# A nanobody against the helices and strands of ribosomal protein eL20

The surface this binder covers is a patch of helices, strands and short loops on large ribosomal subunit protein eL20, from an unclassified Candidatus Bathyarchaeota organism. Every structure here is a model, and every verdict on binding is a prediction drawn from it, not a measurement.

Target sequence: MESSGSPSPRGGELSEVKLYRIKGEIRKPQLLEPMRFEKEIPATRLRDALEKIYCDLGSRHRAKRFQIKILEVEEIERGENL

Starting nanobody: QVKLQQSGGGLVQPGGSLRLSCAASESDEEIILTGWYRQAPGNQRELVATINYIGVTAYADSVKGRFTISRDNAKNTVYLQMNNLEPGDTAVYYCNLVALDSDGNMYRYWGQGTQVTVSS

A model of the two together, with the target as the first chain:
Amino acid sequence: MESSGSPSPRGGELSEVKLYRIKGEIRKPQLLEPMRFEKEIPATRLRDALEKIYCDLGSRHRAKRFQIKILEVEEIERGENL
Amino acid sequence: QVKLQQSGGGLVQPGGSLRLSCAASESDEEIILTGWYRQAPGNQRELVATINYIGVTAYADSVKGRFTISRDNAKNTVYLQMNNLEPGDTAVYYCNLVALDSDGNMYRYWGQGTQVTVSS
Repeated sequence: MESSGSPSPRGGELSEVKLYRIKGEIRKPQLLEPMRFEKEIPATRLRDALEKIYCDLGSRHRAKRFQIKILEVEEIERGENL
Repeated sequence: QVKLQQSGGGLVQPGGSLRLSCAASESDEEIILTGWYRQAPGNQRELVATINYIGVTAYADSVKGRFTISRDNAKNTVYLQMNNLEPGDTAVYYCNLVALDSDGNMYRYWGQGTQVTVSS
């Protein structure tokens, strides 16, 4: 069974790496107020950028996935895409 | 291509409840993040609530504890349950959906808008 049916060009070879701005909060019981974050993550897909965020915040702040709240995502164009 | 159809708005007295619905058409695109935004006349559109692809929810401070976002995968529909409504909740509510196609391109879709009016 094919895990990917689409022939992807090798993403990110020249101009397919995108920059994603991801805003959110970490909410943990010991925090009086949510810890807000805003990260700009290079990735070929938004899902990959989100996974990097989960891994980074999980490691740095010991935040579980359910504690990491995604509020906004956007794709920021980079000059090399032009 | 995803099309969004909203329903469920209306006029309600303070303290009342409404449930908004946002039905997404069937698509090969993968839904990553769904949210509700609202815009009152003369104001900027503001985020109300989100639910992401692993089911994690987030809320604006102004609605936390009163509003609940949820998803019914069988109906391909996202809901916003709004309890204890206040006049300040009066706005046009828009659902917004971020999806990926099989090539990884990101697409953003907006519903048509649903008026919610809270007045005595």

Residues are numbered sequentially along each chain, not by an antibody scheme. Substitutions are always in the binder, and each mutant is built from and compared with the current lead, the best design so far.

## The CDR2 and CDR3 loops

Problem: Would you expect Val56Asn, Ala58Ser and Leu100Glu to loosen the starting binder's hold on the target?

Solution: No, the predicted hold is far tighter, and this mutant becomes the current lead. The start has no dependable placement on the target. Now, in CDR2, Asn56 hydrogen-bonds to the backbone of target Arg65 and Ile68 and touches Phe66, while Ser58 rests against target Lys69. In CDR3, Glu100 forms a salt bridge with target Arg45 and hydrogen-bonds to the backbone of Leu46 and Arg47. These polar partners plausibly fix the orientation, though no single substitution can take the credit.

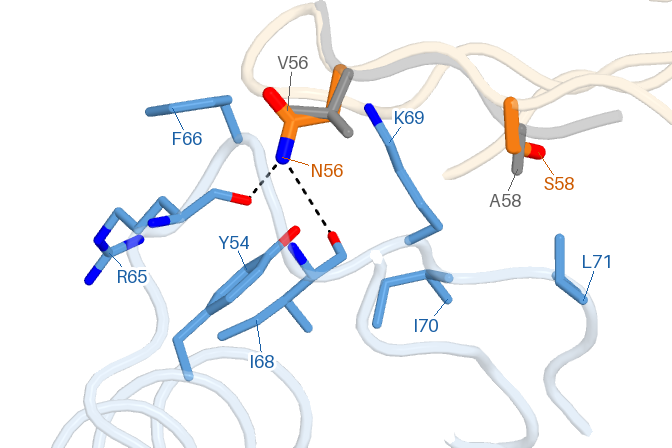
Val56Asn and Ala58Ser near target Arg65, Phe66, Ile68 and Lys69, with old side chains gray, new ones orange and target residues blue. Here and below, any dashes link polar atoms that lie close in one sampled model; the text goes by what most predictions agree on, which may be fewer bonds.

Problem: How does Asp103Ser change affinity for the target?

Solution: It probably raises it, and Ser103 is carried forward. Both side chains at this CDR3 position only graze target Lys18, so the contacts do not explain the gain.

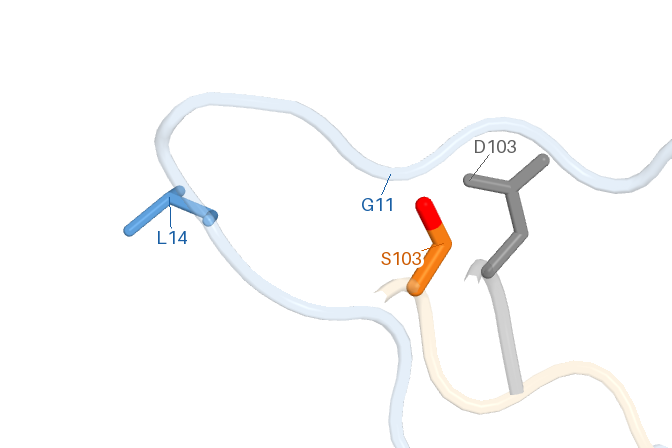
Asp103Ser with target Gly11 and Leu14.

Problem: Do Asn52Val, Ser102Arg and Asn105Asp bring about stronger binding?

Solution: No, predicted binding roughly matches the lead, which stays. Val52 trades a hydrogen bond with target Tyr54 for nonpolar contact with Ile70. Arg102 merely brushes target Arg45, Asp105 sits near the like charge of target Glu75, and binder Tyr53 loses its hydrogen bond to target Glu51. Gains and losses may cancel.

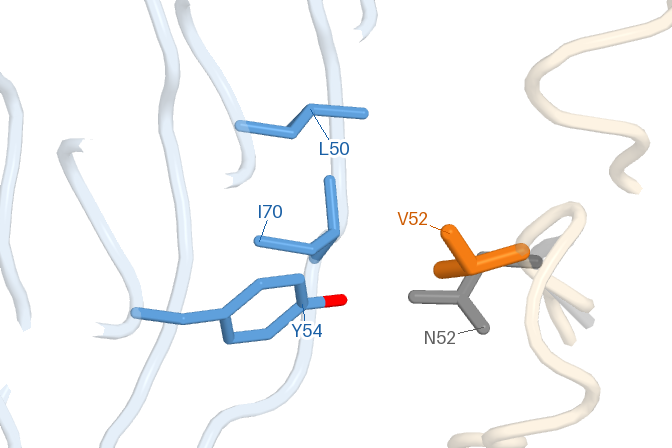
Asn52Val with target Leu50, Tyr54 and Ile70.

## CDR1 and the target's strand

Problem: Do Leu33Met, Tyr107Ser and Arg108Glu give better affinity than the current lead has?

Solution: No, predicted affinity is far poorer, and the mutant cannot be placed reliably. In the lead, Leu33 touches target Val73, Arg108 hydrogen-bonds to that residue's backbone, and Tyr107 has no lasting contact. Glutamate cannot donate arginine's hydrogen bond, which may be part of the cost.

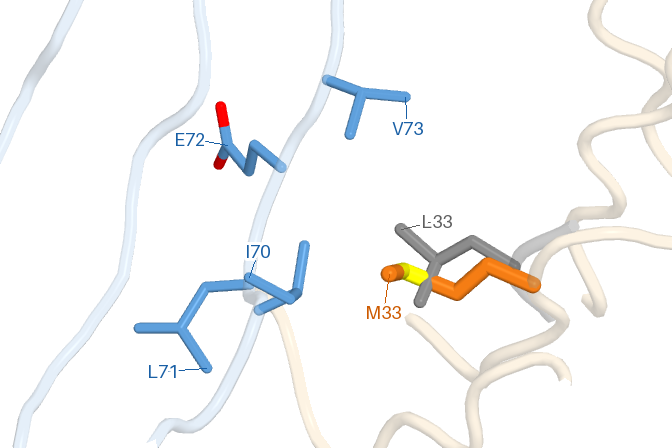
Leu33Met, laid onto the earlier pose, beside target Ile70 through Val73.

Problem: Is a colleague right that the mutant with Leu33Ile, Tyr107Leu and Tyr109Phe binds more poorly?

Solution: Yes, the model agrees. Ile33 still touches target Val73, and positions 107 and 109 remain without steady partners. Elsewhere some contacts appear, but binder Leu47 leaves target Leu71 and Glu100 loses its bond to the backbone of target Arg47. The cause is unclear.

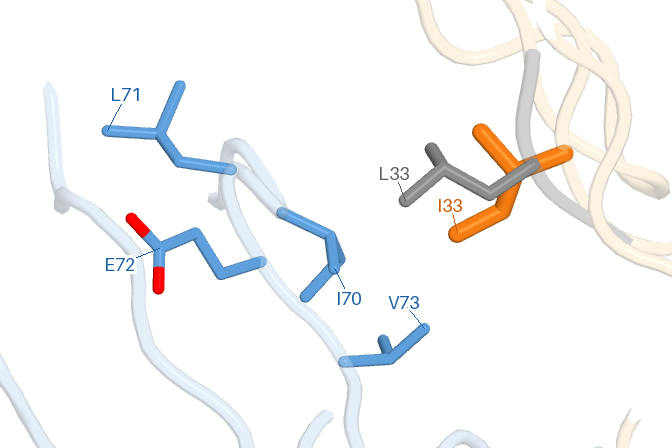
Leu33Ile beside target Ile70 through Val73.

Problem: Do Leu33Phe, Thr34Ala and Asn52Thr push affinity up or down?

Solution: Up, by prediction, and all three enter the lead. Where leucine reaches only target Val73, the broad ring of Phe33 lies along the strand from Ile70 to Val73. Thr52 keeps the hydrogen bond to target Tyr54 and adds contact with Ile70, as suits a side chain bearing both a hydroxyl and a methyl. Position 34 has no steady contact either way. The added packing seems to outweigh a few losses, including Asn56's contact with target Phe66.

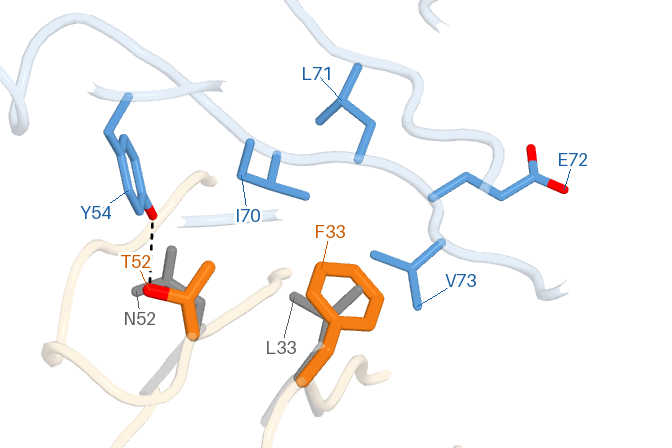
Leu33Phe and Asn52Thr with target Tyr54 and Ile70 through Val73.

## The helical face and nearby loop

Problem: Would you expect Tyr53Phe to loosen the hold?

Solution: No, the modelled hold is about the same, and the lead keeps Tyr53. Either ring lies against target Arg47, Leu50 and Glu51. Only the hydrogen bond to Glu51 goes, suggesting that the hydroxyl adds little.

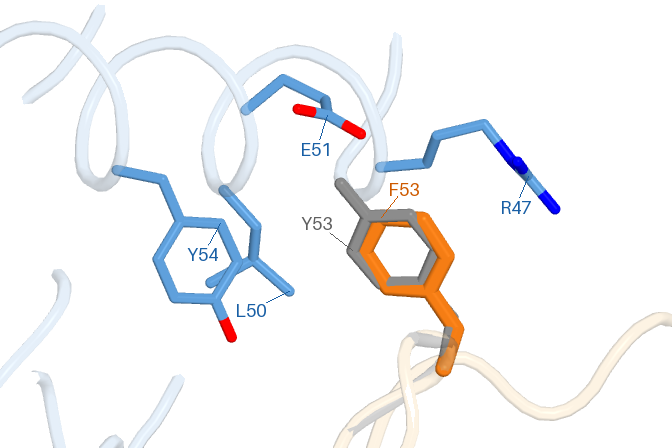
Tyr53Phe with target Arg47, Leu50, Glu51 and Tyr54.

Problem: How do Tyr53Thr, Asn56Tyr and Gly104Phe change affinity?

Solution: They probably lower it greatly, and no trustworthy pose remains. Threonine removes the ring lying on the target helix. Bulky rings replace Asn56, which bonds to the backbone of target Arg65, and Gly104, whose own backbone bonds to target Lys18. Any of these could be responsible.

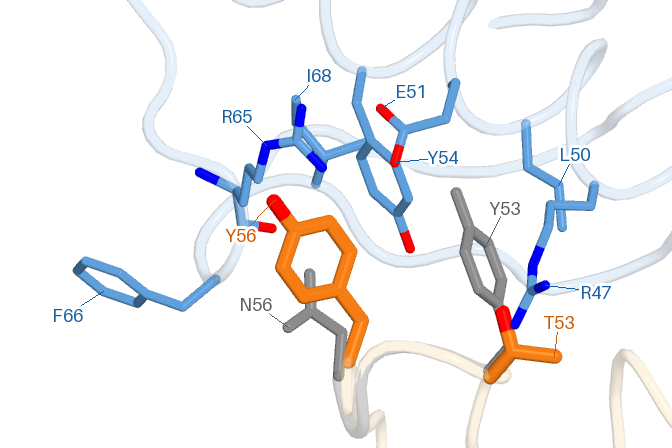
Asn56Tyr and Tyr53Thr, laid onto the earlier pose, near target Arg47, Leu50, Glu51 and Arg65.

Problem: Do Ile32Thr, Ser103Thr and Arg108Tyr bring about stronger binding?

Solution: No, predicted binding weakens sharply and the placement becomes uncertain. In the lead, Ile32 nestles against target Leu46 and Arg47, Ser103 only skims target Lys18, and Arg108 bonds to the backbone of target Val73. Losing nonpolar bulk at 32 or the arginine at 108 might explain it.

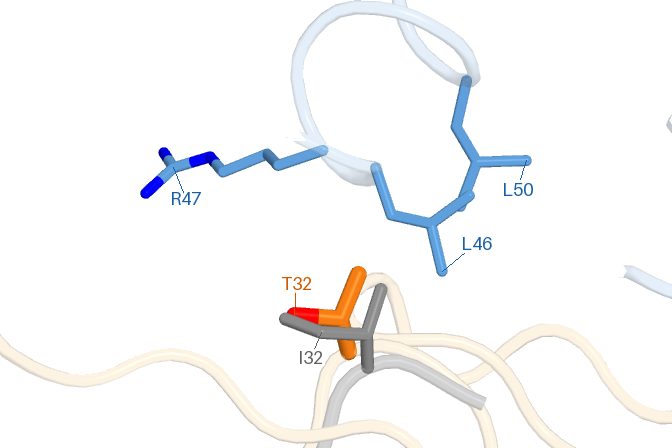
Ile32Thr with target Leu46, Arg47 and Leu50.

Problem: Do Thr50Ile, Tyr53Asp and Ile54Glu give better affinity?

Solution: No, computed affinity is much poorer, despite salt bridges from Asp53 to target Arg47 and from Glu54 to target Arg65. Position 53 gives up its packing on the helix, while 54 leaves target Tyr54 and brings a negative charge near Glu51. Ile50 still touches target Leu71 but cannot hydrogen-bond to the Ile70 backbone. Salt bridges, which compete with water, apparently fail to repay these losses.

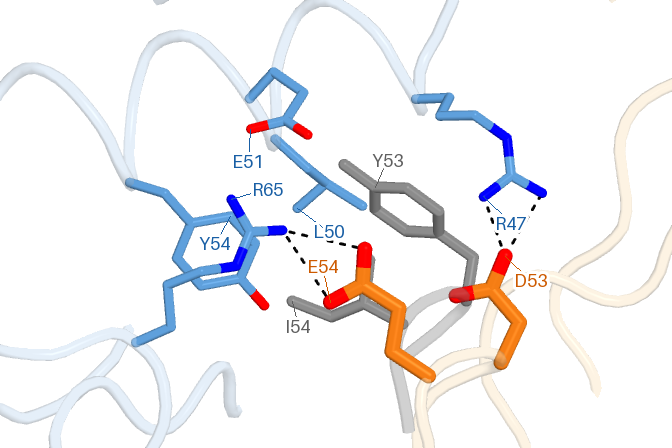
Tyr53Asp and Ile54Glu with target Arg47, Glu51, Tyr54 and Arg65.

Problem: Is it true that the Ser102Gln mutant binds more poorly?

Solution: No, predicted binding is comparable, and the lead is unchanged. Both residues scarcely reach target Arg45, so this position appears tolerant.

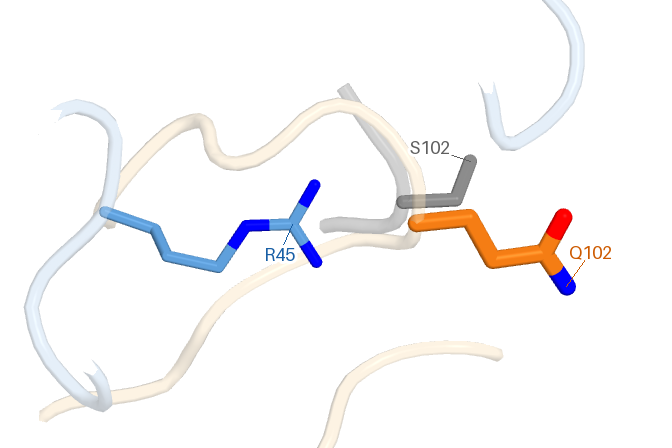
Ser102Gln with target Arg45.

## The strand edge and flanking contacts

Problem: Which way does Phe33Val push affinity?

Solution: Down, in the model. Valine keeps target Val73 but loses Ile70, Leu71 and Glu72. This lone substitution supports the idea that the ring's wide coverage matters.

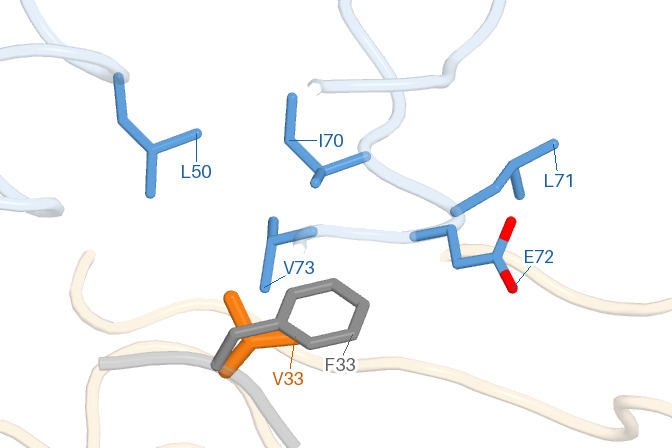
Phe33Val with target Leu50 and Ile70 through Val73.

Problem: Would you expect Glu30Tyr, Thr52His and Thr57Gly to loosen the hold?

Solution: Yes, the predicted hold loosens greatly, leaving no settled pose. Tyrosine cannot keep Glu30's salt bridge with target Arg47, and histidine may crowd Thr52's place by target Tyr54 and Ile70. Glycine could slacken the backbone through which Thr57 bonds to target Lys69.

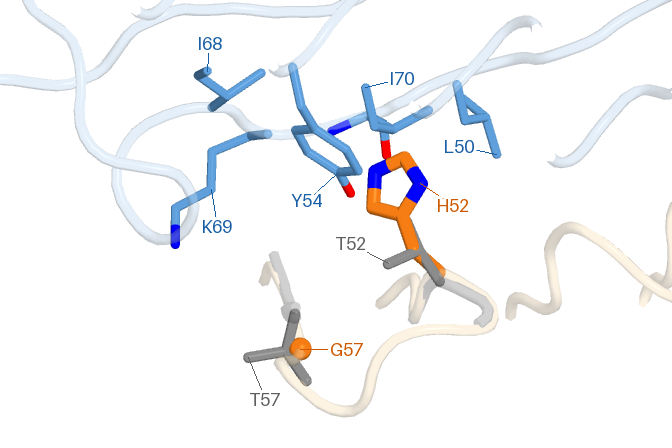
Thr52His and Thr57Gly, laid onto the earlier pose, near target Tyr54, Lys69 and Ile70.

Problem: How does Thr52Lys change affinity?

Solution: It probably lowers it steeply, and this change alone leaves the binder without a reliable placement. The site between target Tyr54 and Ile70 has accepted asparagine, valine and threonine, so a long, charged side chain likely fits badly.

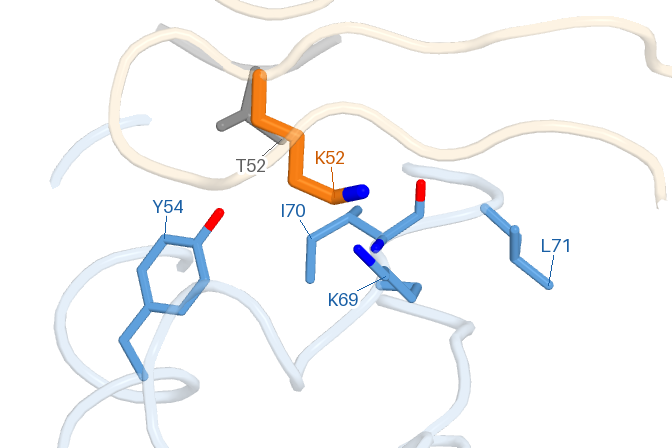
Thr52Lys, laid onto the earlier pose, near target Tyr54 and Lys69 through Leu71.

Problem: Do Asn56Met, Ser58Ile and Gly104Gln bring about stronger binding?

Solution: No, predicted binding is much weaker, although each side chain touches more. Met56 meets target Arg65 and Phe66, Ile58 adds target Arg27 and Leu71, and Gln104 reaches target Ser15 and Arg45. However, Asn56's hydrogen bond goes, as do the salt bridges from binder Asp61 to target Arg27 and binder Glu100 to target Arg45. The larger residues may displace better interactions.

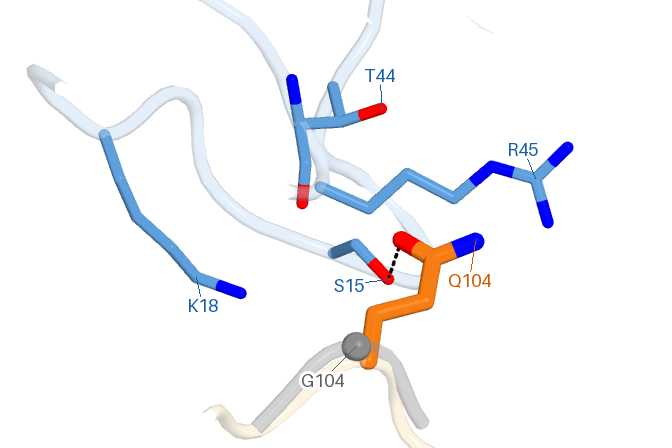
Gly104Gln with target Ser15, Lys18, Thr44 and Arg45.

Problem: Does Thr50Val give better affinity?

Solution: No, predicted affinity is poorer. Valine has threonine's shape and still touches target Leu71, but lacks the hydroxyl that bonds to the Ile70 backbone. Binder Leu47 also loses target Leu71, and Thr52 its bond to target Tyr54, so that hydroxyl may help align its neighbours.

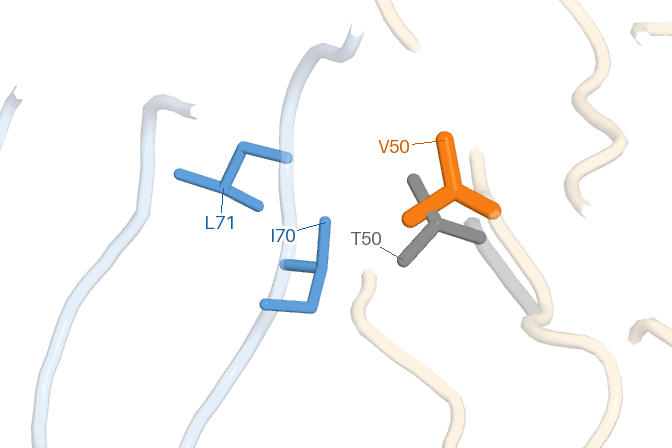
Thr50Val with target Ile70 and Leu71.

Problem: A colleague thinks the mutant with Thr50Tyr, Asp101Glu and Gly104Ser binds more poorly. Is that so?

Solution: Yes, far more poorly by prediction, with no credible pose. Tyrosine's hydroxyl probably sits too far out to replace threonine's at the target Ile70 backbone. The other changes may disturb CDR3, where the backbones of Asp101 and Gly104 bond to target Arg45 and Lys18, respectively.

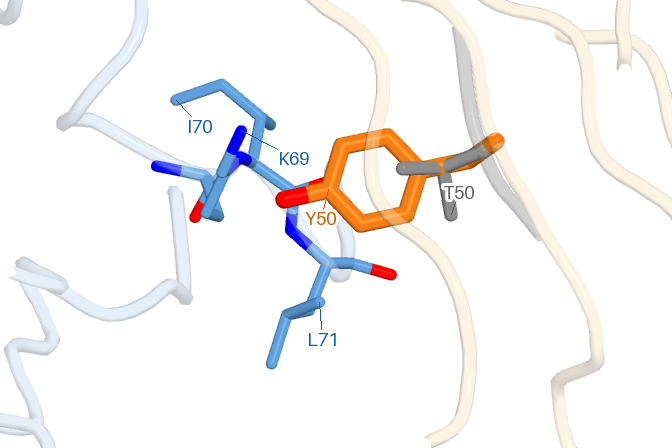
Thr50Tyr, laid onto the earlier pose, beside target Lys69 through Leu71.

Problem: Do Thr52Asp, Ser58Asp and Asp101Glu move affinity up or down?

Solution: Far down, the model says. Asp52 keeps the bond to target Tyr54 but loses Ile70, and Glu101 loses its grip on target Arg45. Asp58 gains a salt bridge with target Arg27 while binder Asp61 loses its own, apparently just exchanging partners.

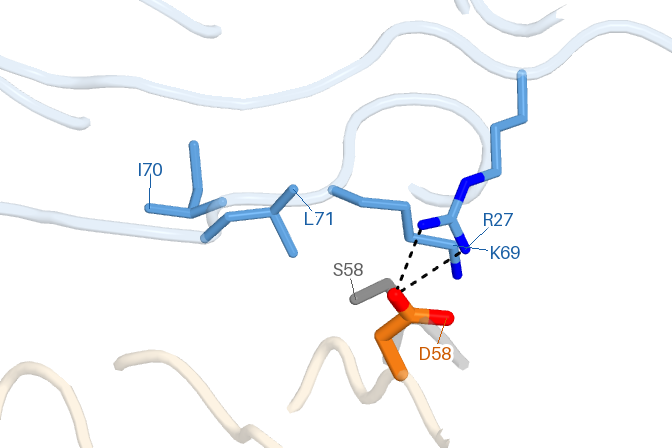
Ser58Asp with target Arg27 and Lys69 through Leu71.

Problem: Would you expect Ile32Lys, Thr52Ser and Gly104Ala to loosen the hold?

Solution: Yes, the predicted hold is far looser and the pose uncertain. Lysine would bring positive charge near target Arg47, serine lacks the methyl that could meet target Ile70, and alanine may restrict the loop beside target Lys18. Their effects cannot be separated.

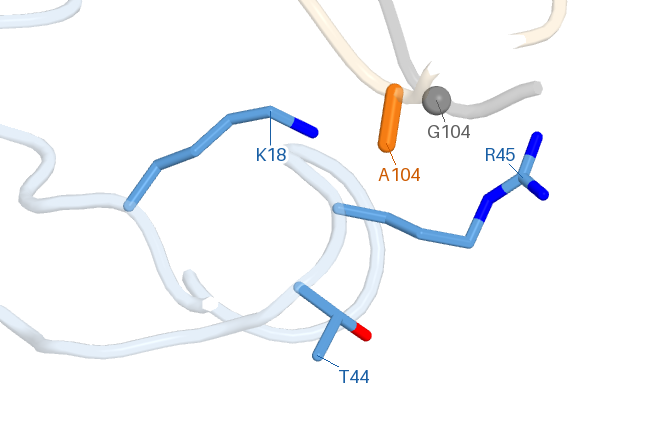
Gly104Ala, laid onto the earlier pose, near target Lys18, Thr44 and Arg45.

## The whole interface

The best design carries Leu33Phe, Thr34Ala, Asn52Thr, Val56Asn, Ala58Ser, Leu100Glu and Asp103Ser. It is predicted to bind far better than the start, with moderate confidence in the modelled interface.

Final sequence: QVKLQQSGGGLVQPGGSLRLSCAASESDEEIIFAGWYRQAPGNQRELVATITYIGNTSYADSVKGRFTISRDNAKNTVYLQMNNLEPGDTAVYYCNLVAEDSSGNMYRYWGQGTQVTVSS

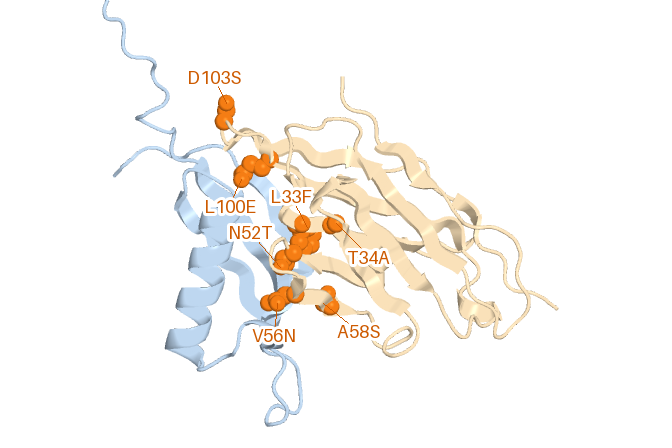
The final complex, with the target pale blue, the binder pale orange and side chains that differ from the start as orange spheres.

Along the target's strand from Ile70 to Val73, the predictions favor a broad ring at binder position 33, a small hydroxyl-bearing residue at 50 and a compact side chain such as threonine at 52. Single substitutions support these preferences most directly. Against the target helix, tyrosine and phenylalanine serve about equally at 53. Serine is preferred to aspartate at 103, and 102 is forgiving.

Less certainly, since the evidence comes from combined changes, the predictions favor nonpolar Ile32 and Ile54, acidic Glu30 and Glu100 facing target Arg47 and Arg45, and Asn56 and Arg108 bonding to target backbone. They also favor keeping Ser58, Asp101 and Gly104. They disfavor lysine at 52, shrinking Phe33, removing Thr50's hydroxyl, and adding charge or bulk at the expense of existing packing and hydrogen bonds.